The target was a BetI-type transcriptional repressor C-terminal domain-containing protein from Auritidibacter: MHHCSQLAAQSQARSLAITDPVQALRSLTRTQLPTTERTRLEWATWVQFWSAAPAFPDAKEVNATAYQRWLDTVTTLIQTGQDQHVLVDTPVDALRDVFAALIDGLGIRVITGGLDADRAVTLADQLILGHMVSETYHHHHTTTGYSSL

The starting design was a 92-residue minibinder: MPPGFSASFILIDYLLANSGANDPEVREEAEKYMEKLEELYERLMEAAYEFVYDKGLSEEEREELMREIIELMREILENADEAEEFLREARR

Computed backbone of the complex, before any changes:
Amino acid sequence: MHHCSQLAAQSQARSLAITDPVQALRSLTRTQLPTTERTRLEWATWVQFWSAAPAFPDAKEVNATAYQRWLDTVTTLIQTGQDQHVLVDTPVDALRDVFAALIDGLGIRVITGGLDADRAVTLADQLILGHMVSETYHHHHTTTGYSSL
Amino acid sequence: MPPGFSASFILIDYLLANSGANDPEVREEAEKYMEKLEELYERLMEAAYEFVYDKGLSEEEREELMREIIELMREILENADEAEEFLREARR
Repeated sequence: MHHCSQLAAQSQARSLAITDPVQALRSLTRTQLPTTERTRLEWATWVQFWSAAPAFPDAKEVNATAYQRWLDTVTTLIQTGQDQHVLVDTPVDALRDVFAALIDGLGIRVITGGLDADRAVTLADQLILGHMVSETYHHHHTTTGYSSL
Repeated sequence: MPPGFSASFILIDYLLANSGANDPEVREEAEKYMEKLEELYERLMEAAYEFVYDKGLSEEEREELMREIIELMREILENADEAEEFLREARR
């Protein structure tokens, strides 16, 4: 159990020497989504944890702290990418909120059997590479005609 | 959403790559933080596996395991915060 998930996280982070904030965001989606034995266990734990947790207000508190740290990580990576001009100029809070909402929704869809894990990763990449990187900035401003993507 | 502890590894590795970790002392200290986080994460996954899959647990055993999971989560968060602070300071 431990060996597979640990090696995957270590291999991903260390072999890439992540200096590119766009690639760091993509790595973040892969380590958060329930795509491996370890990440599926994290999601399963979370589901059972809350069903059993009404007597444990500490569980709610520590989870809120962890989630905020995750949001801060996303914010840091987006801000760095904007400082490097590789991400669009949309306010960082807006990008963070859309990114986090997508990951939450994709994860829930995967663990409830409504979405394939590989498809979830593809959709996350479509947000990042199709809508967050700077060269895609303007296509949303033409959507009023229904002809642009 | 799950607590996202793997995200801590991503951010720490990102900060390490960008902190000028050519300094052997910075790299050695960062590796100590990473080894501690990996140890804590392994213990968390072992506790989580038992919590999710061991149907023979009594109610008291489940509650004790839940407390262990909560404490491991806190330790991971504290250690990750310390690692980040160290790496940000190392960037000067």

The site was largely helical. The binder's N-terminal loop lay among the target's Trp43, Trp46, Tyr67 and Trp70, and its first helix ran past Thr31 toward Ala24 and Leu77. Its second and third helices flanked the target's Phe49, and the third also paired acidic side chains with the target's Arg69. All structures and binding effects here were computed, not measured.

## Variant 1: Positions 5 and 67

Phe5Met/Arg67Pro was predicted to bind about as tightly as the start, which remained the working design. Met5 gained a backbone hydrogen bond to the target's Glu42, while Pro67 gave up arginine's packing on the target's Phe56. Gain and loss may have cancelled.

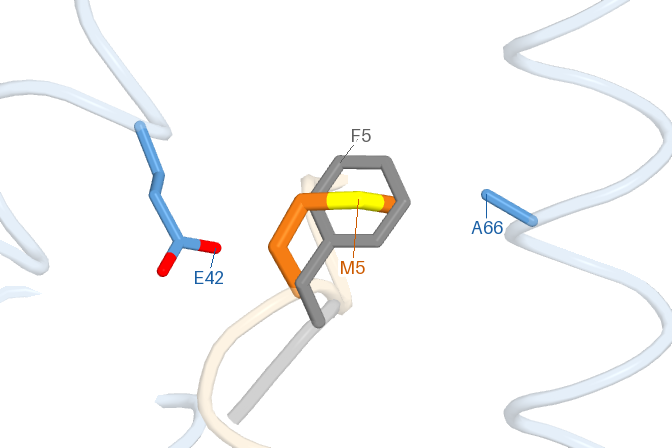
Phe5Met near the target's Glu42 and Ala66, with the old side chain gray, the new one orange and target residues blue. In every panel, a dashed line is a polar contact in that particular model; the text counts only contacts that most of the models share.

## Variant 2: Positions 13 and 48

Asp13Ala/Ala48Leu was predicted to bind more tightly and became the working design. In the second helix, Ala48 had touched the target's Leu41 and Thr45, whereas Leu48 lay against Trp46 and Phe49. The binder's Phe5 and Leu44 also gained contact with Trp46. Position 13 only grazed the target before and after. Better burial of aromatic surface was a plausible cause, though neither replacement was tested alone.

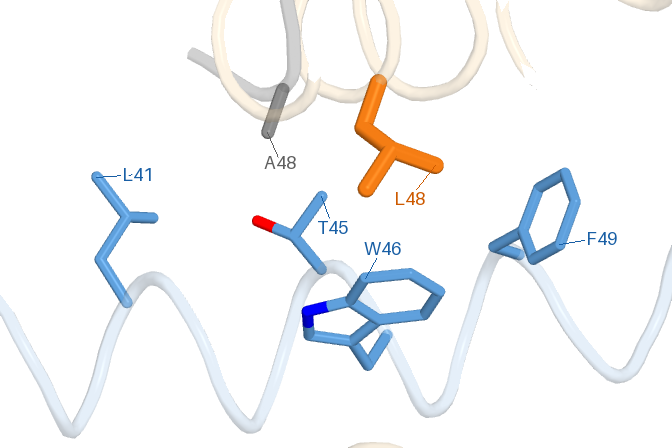
Ala48Leu among the target's Leu41, Thr45, Trp46 and Phe49.

## Variant 3: Positions 44 and 81

Leu44Met/Asp81Asn left predicted binding essentially unchanged and was dropped. Methionine covered the target's Trp46 as leucine had. Asn81 turned a salt bridge to the target's Arg69 into a hydrogen bond, suggesting that a neutral polar partner sufficed there.

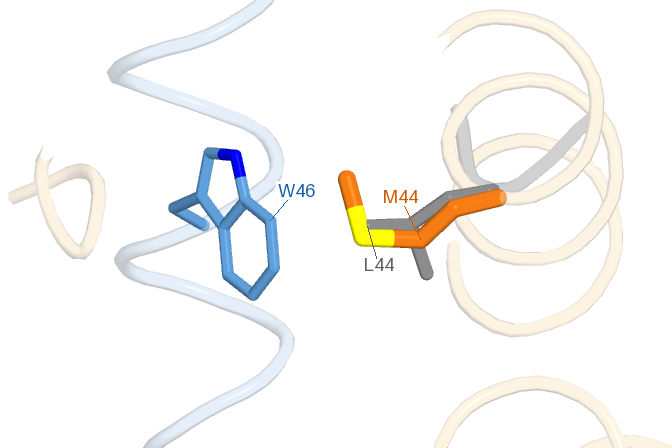
Leu44Met beside the target's Trp46.

## Variant 4: Positions 2, 10, 14 and 81

Pro2Ala/Ile10Val/Tyr14Phe/Asp81Glu was expected to be a comparable binder and was not kept. Phe14 retained tyrosine's contacts, including the target's Pro21, Ala24 and Leu77, so the hydroxyl seemed dispensable. The smaller Ala2 and Val10 lost the target's Trp43 and Ser27, respectively, and Glu81 scarcely reached Arg69.

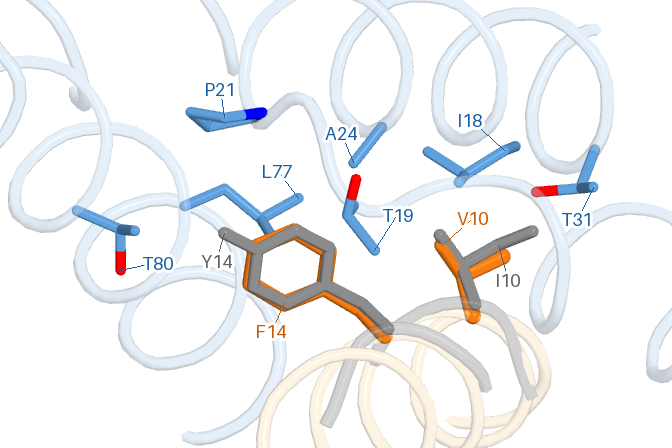
Tyr14Phe and Ile10Val with the target's Pro21, Ala24, Thr31 and Leu77.

## Variant 5: Positions 3 and 38

With Pro3Val/Glu38Ile, predicted binding held level, and the working design stood. Val3 occupied proline's place against the target's Trp46, Trp50 and Ala66, as suited another compact nonpolar residue. Ile38 reached the target's Cys4, where glutamate had lacked a steady partner.

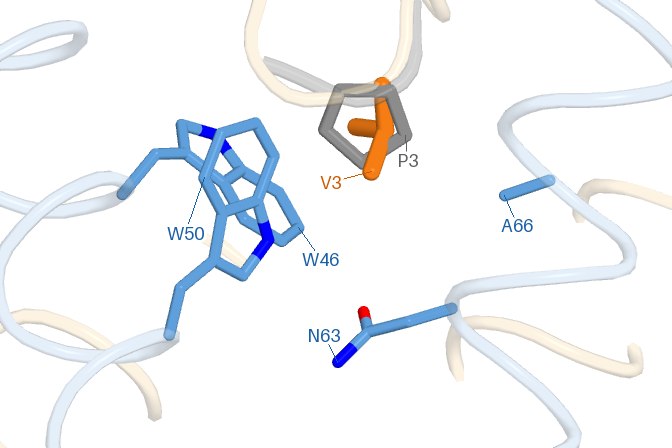
Pro3Val near the target's Trp46, Trp50 and Ala66.

## Variant 6: Positions 42 and 66

Glu42Ser/Met66Leu was predicted to bind no more tightly or weakly and was set aside. In the third helix, Leu66 kept methionine's hold on the target's Phe49 and Phe56 but lost Ala59, so either aliphatic shape apparently suited these rings. The binder's Glu42 had had little contact to lose.

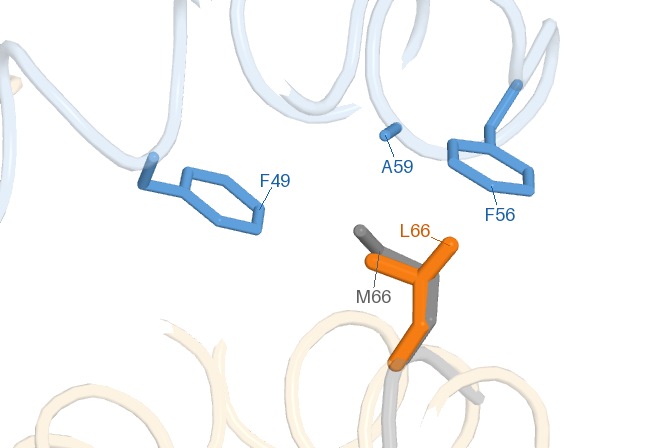
Met66Leu with the target's Phe49, Phe56 and Ala59.

## Variant 7: Positions 81 and 84

Asp81Asn/Glu84Asp made no appreciable difference to predicted binding and was not adopted. Asn81 again hydrogen-bonded to the target's Arg69, and the shorter Asp84 preserved glutamate's salt bridge to it.

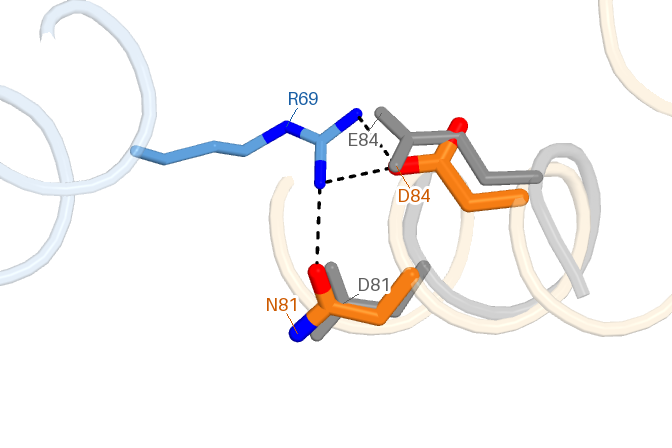
Asp81Asn and Glu84Asp around the target's Arg69.

## Variant 8: Positions 5, 13, 53 and 77

Phe5Tyr/Ala13Leu/Tyr53Val/Leu77Phe was expected to match the working design and did not replace it. Tyr5 withdrew from the target's Trp46 and Ala66, and Val53 lost tyrosine's packing and its hydrogen bonds to the target's Thr45 and Gln48. Leu13 reached the target's Gln12 and Ser15, and Phe77 added Val62, perhaps compensating.

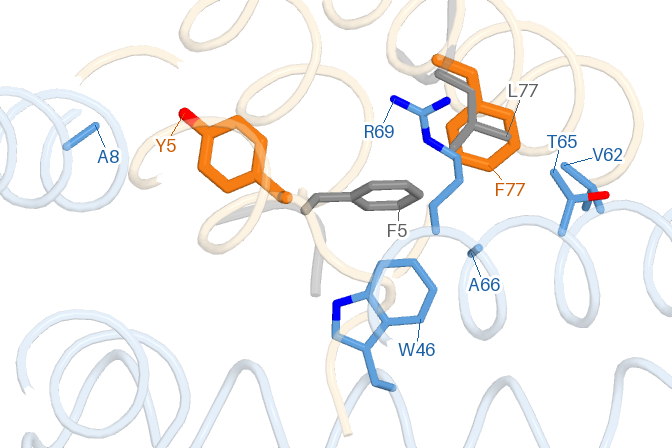
Leu77Phe and Phe5Tyr with the target's Trp46, Val62, Ala66 and Arg69.

## Variant 9: Positions 1, 14, 18 and 70

Met1Pro/Tyr14Phe/Asn18Gln/Ile70Val was expected to be a stronger binder, and all four replacements entered the working design. Met1 had rested only on the target's Asp104; Pro1 also met Trp43, Tyr67, Trp70 and Ile103, as befitted a ring that packs well against aromatic faces. The longer Gln18 hydrogen-bonded to the backbone of the target's Thr19, which asparagine had merely touched.

Phe14 traded the target's Thr19 for Ile18, and Val70 kept isoleucine's contacts with the target's Asp58, Ala59 and Val62. Positions 1 and 18 thus offered the likeliest explanations, but neither was isolated.

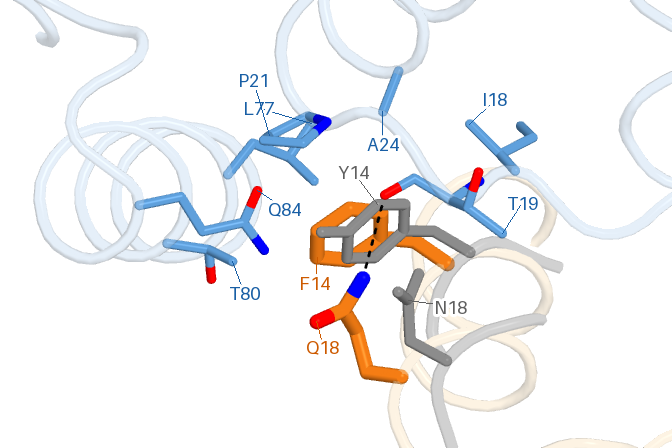
Tyr14Phe and Asn18Gln near the target's Ile18, Thr19, Ala24 and Leu77.

## Variant 10: Positions 1, 11, 48 and 84

Pro1Phe/Leu11Ser/Leu48Val/Glu84Ala was predicted to bind more weakly and was rejected. Of proline's partners on the target, Phe1 kept only Tyr67, while adding Trp50. In the first helix, Ser11 gave up most of leucine's packing on the target's Thr73 and Thr76. Val48 still met the target's Trp46 and Phe49, but Ala84 could not pair with Arg69. Lost nonpolar packing may have been responsible, though the effects could not be separated.

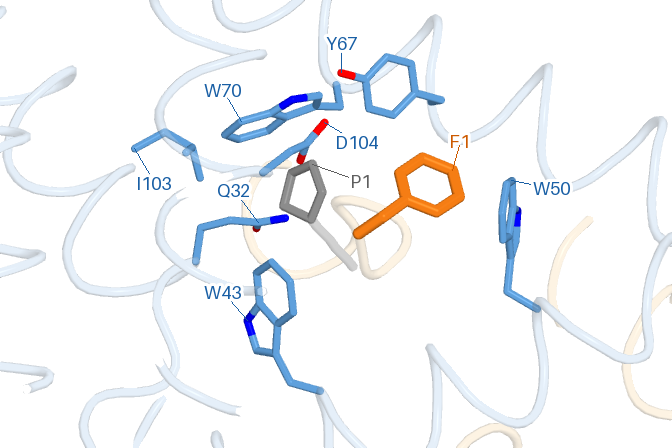
Pro1Phe among the target's Trp43, Trp50, Tyr67 and Trp70.

## Variant 11: Positions 10, 70, 77 and 84

For Ile10Val/Val70Leu/Leu77Met/Glu84Gln, predicted binding was much the same, so nothing was carried forward. Val10 exchanged the target's Ile18 for Leu28, while Leu70 and Met77 kept their predecessors' partners, suggesting latitude in aliphatic shape. Gln84 gave up the salt bridge to the target's Arg69.

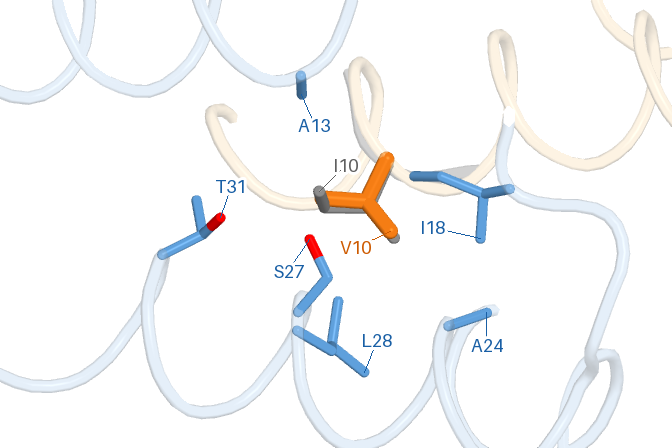
Ile10Val near the target's Ile18, Ser27, Leu28 and Thr31.

## Variant 12: Positions 2 and 84

Pro2Leu/Glu84Ile was expected to be neither stronger nor weaker as a binder and was dropped. Leu2 kept the target's Trp43 and Trp46, adding Glu42 and a backbone hydrogen bond to Gln32, but the neighboring Pro1 lost Trp43 and Ile103. Ile84 left the target's Arg69, another hint that this salt bridge was expendable.

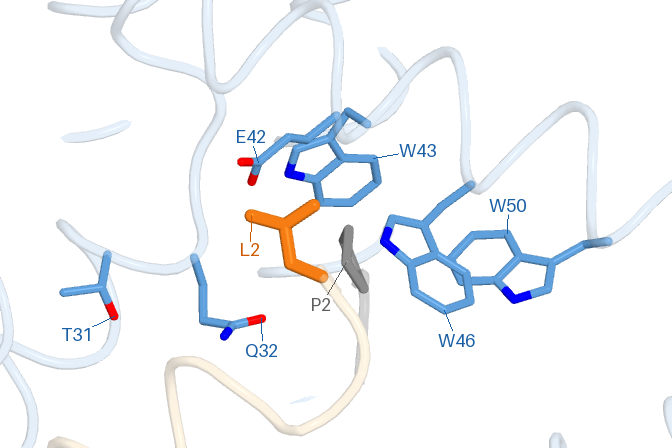
Pro2Leu with the target's Gln32, Glu42, Trp43 and Trp46.

## Variant 13: Positions 4 and 26

Gly4Asp/Val26Ile was predicted to bind about equally well and was not retained. Gly4 had brushed the target's Trp70, and Asp4 only brushed Thr31 and Gln32. Neither residue at position 26 made steady contact, consistent with the lack of change.

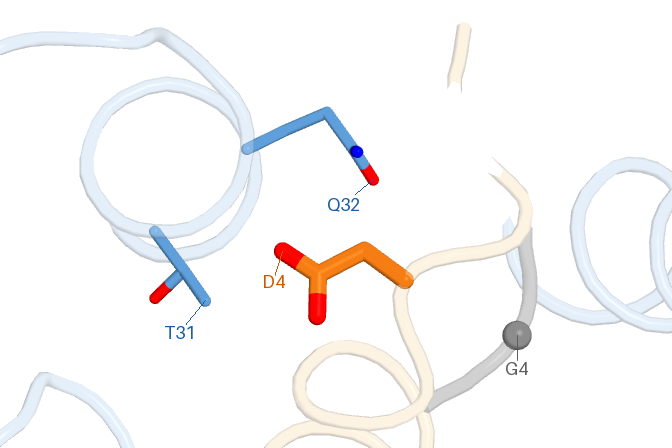
Gly4Asp near the target's Thr31 and Gln32, with the old binder laid onto the new pose.

## Variant 14: Positions 1, 2, 41 and 81

Pro1Met/Pro2Phe/Tyr41Arg/Asp81Glu brought no clear shift in predicted binding, and the working design remained. Met1 lost the target's Trp43 and Ile103 but met Trp50, Tyr67 and Trp70, and Phe2 added Gln32 and Glu42. Proline was therefore apparently not the only way to fill this pocket. Arg41 replaced tyrosine's hydrogen bond to the target's Glu42 with a salt bridge, but approached the like-charged Arg38. Glu81 again hardly touched the target's Arg69.

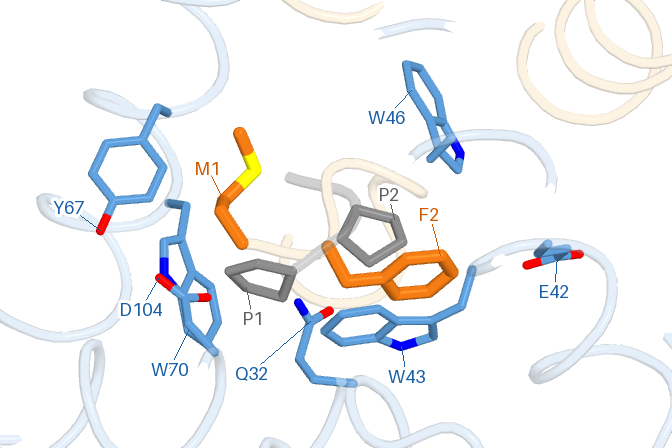
Pro1Met and Pro2Phe among the target's Trp43, Trp46, Tyr67 and Trp70.

## Variant 15: Positions 9 and 53

Phe9Ile/Tyr53Phe was predicted to bind with similar strength and was set aside. Phe53 still lay on the target's Leu41 and Thr45 but lacked the hydroxyl for hydrogen bonds to Thr45 and Gln48, which perhaps contributed little. Ile9 met the target's Ser11, where phenylalanine had only grazed the surface.

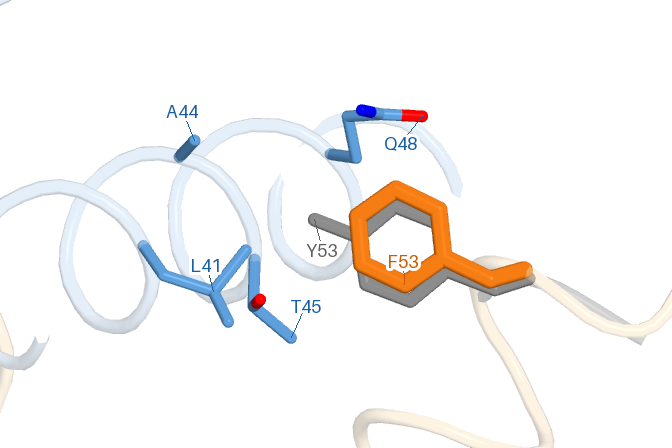
Tyr53Phe beside the target's Leu41, Thr45 and Gln48.

## Variant 16: Positions 38, 48, 52 and 84

Glu38Phe/Leu48Val/Val52Leu/Glu84Thr was expected to be an equivalent binder and was not kept. Val48 and Leu52 preserved their contacts around the target's Phe49, Phe38 reached the target's Ala9, and Thr84 lost Arg69. Because Leu48Val and the lost salt bridge were tolerated here, positions 1 and 11 became likelier causes of the predicted weakening in variant 10.

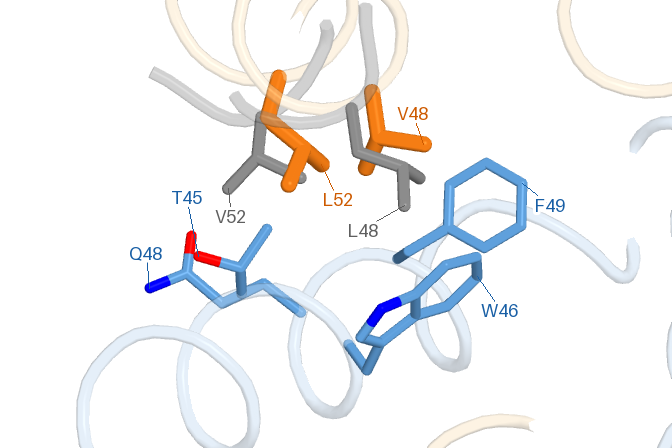
Val52Leu and Leu48Val against the target's Thr45, Trp46, Gln48 and Phe49.

## Variant 17: Positions 4, 6, 44 and 77

Gly4Arg/Ser6Trp/Leu44Thr/Leu77Ile left predicted binding about where it was and was not adopted. Arg4 reached across the target's Trp50, Ala66, Tyr67 and Trp70, while Trp6 hydrogen-bonded to the target's Glu42 instead of Gln32. Thr44 stayed on the target's Trp46, and Ile77 lost Ala66. The binder's Pro1 and Pro3 lost Tyr67 and Ala66, respectively, so the added bulk may simply have redistributed contacts.

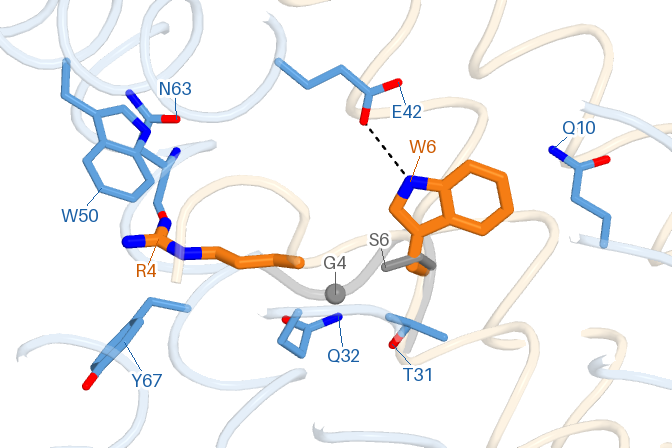
Ser6Trp and Gly4Arg near the target's Thr31, Glu42, Trp50 and Tyr67.

## The final design and its site

The best design was variant 9, carrying Met1Pro/Asp13Ala/Tyr14Phe/Asn18Gln/Ala48Leu/Ile70Val: PPPGFSASFILIAFLLAQSGANDPEVREEAEKYMEKLEELYERLMEALYEFVYDKGLSEEEREELMREIVELMREILENADEAEEFLREARR

It was predicted to bind more tightly than the start, with a confidently modelled interface.

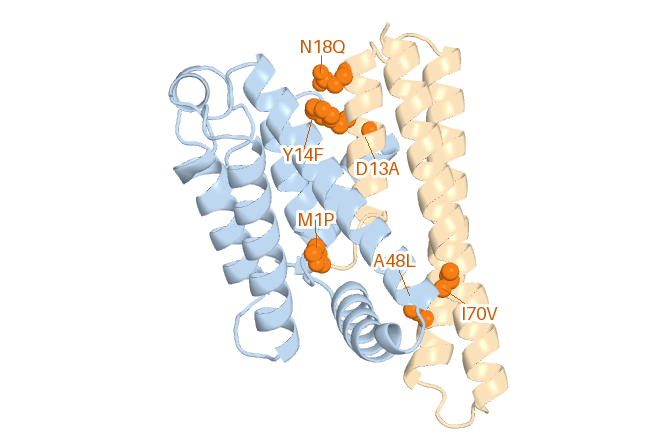
The final complex, with the target pale blue, the binder pale orange and side chains that differ from the start as orange spheres.

The predictions favored nonpolar coverage of the target's aromatic residues. Binder position 48 suited leucine or valine against Trp46 and Phe49, supported by aliphatic residues at 52 and 66. Position 1 suited proline among the target's Trp43, Tyr67 and Trp70, or methionine alongside other replacements. The first helix was served by leucine at 11, an aromatic ring at 14 and glutamine at 18, within reach of the backbone of the target's Thr19. Positions 70 and 77 accepted several hydrophobic shapes.

Individual salt bridges to the target's Arg69 and the hydroxyls at binder positions 14 and 53 appeared optional, and variants with extra bulk at 2, 4, 6 or 38 brought no predicted gain. The predictions argued against combining phenylalanine at position 1 with a small polar residue at 11, the likeliest sources of lost nonpolar packing.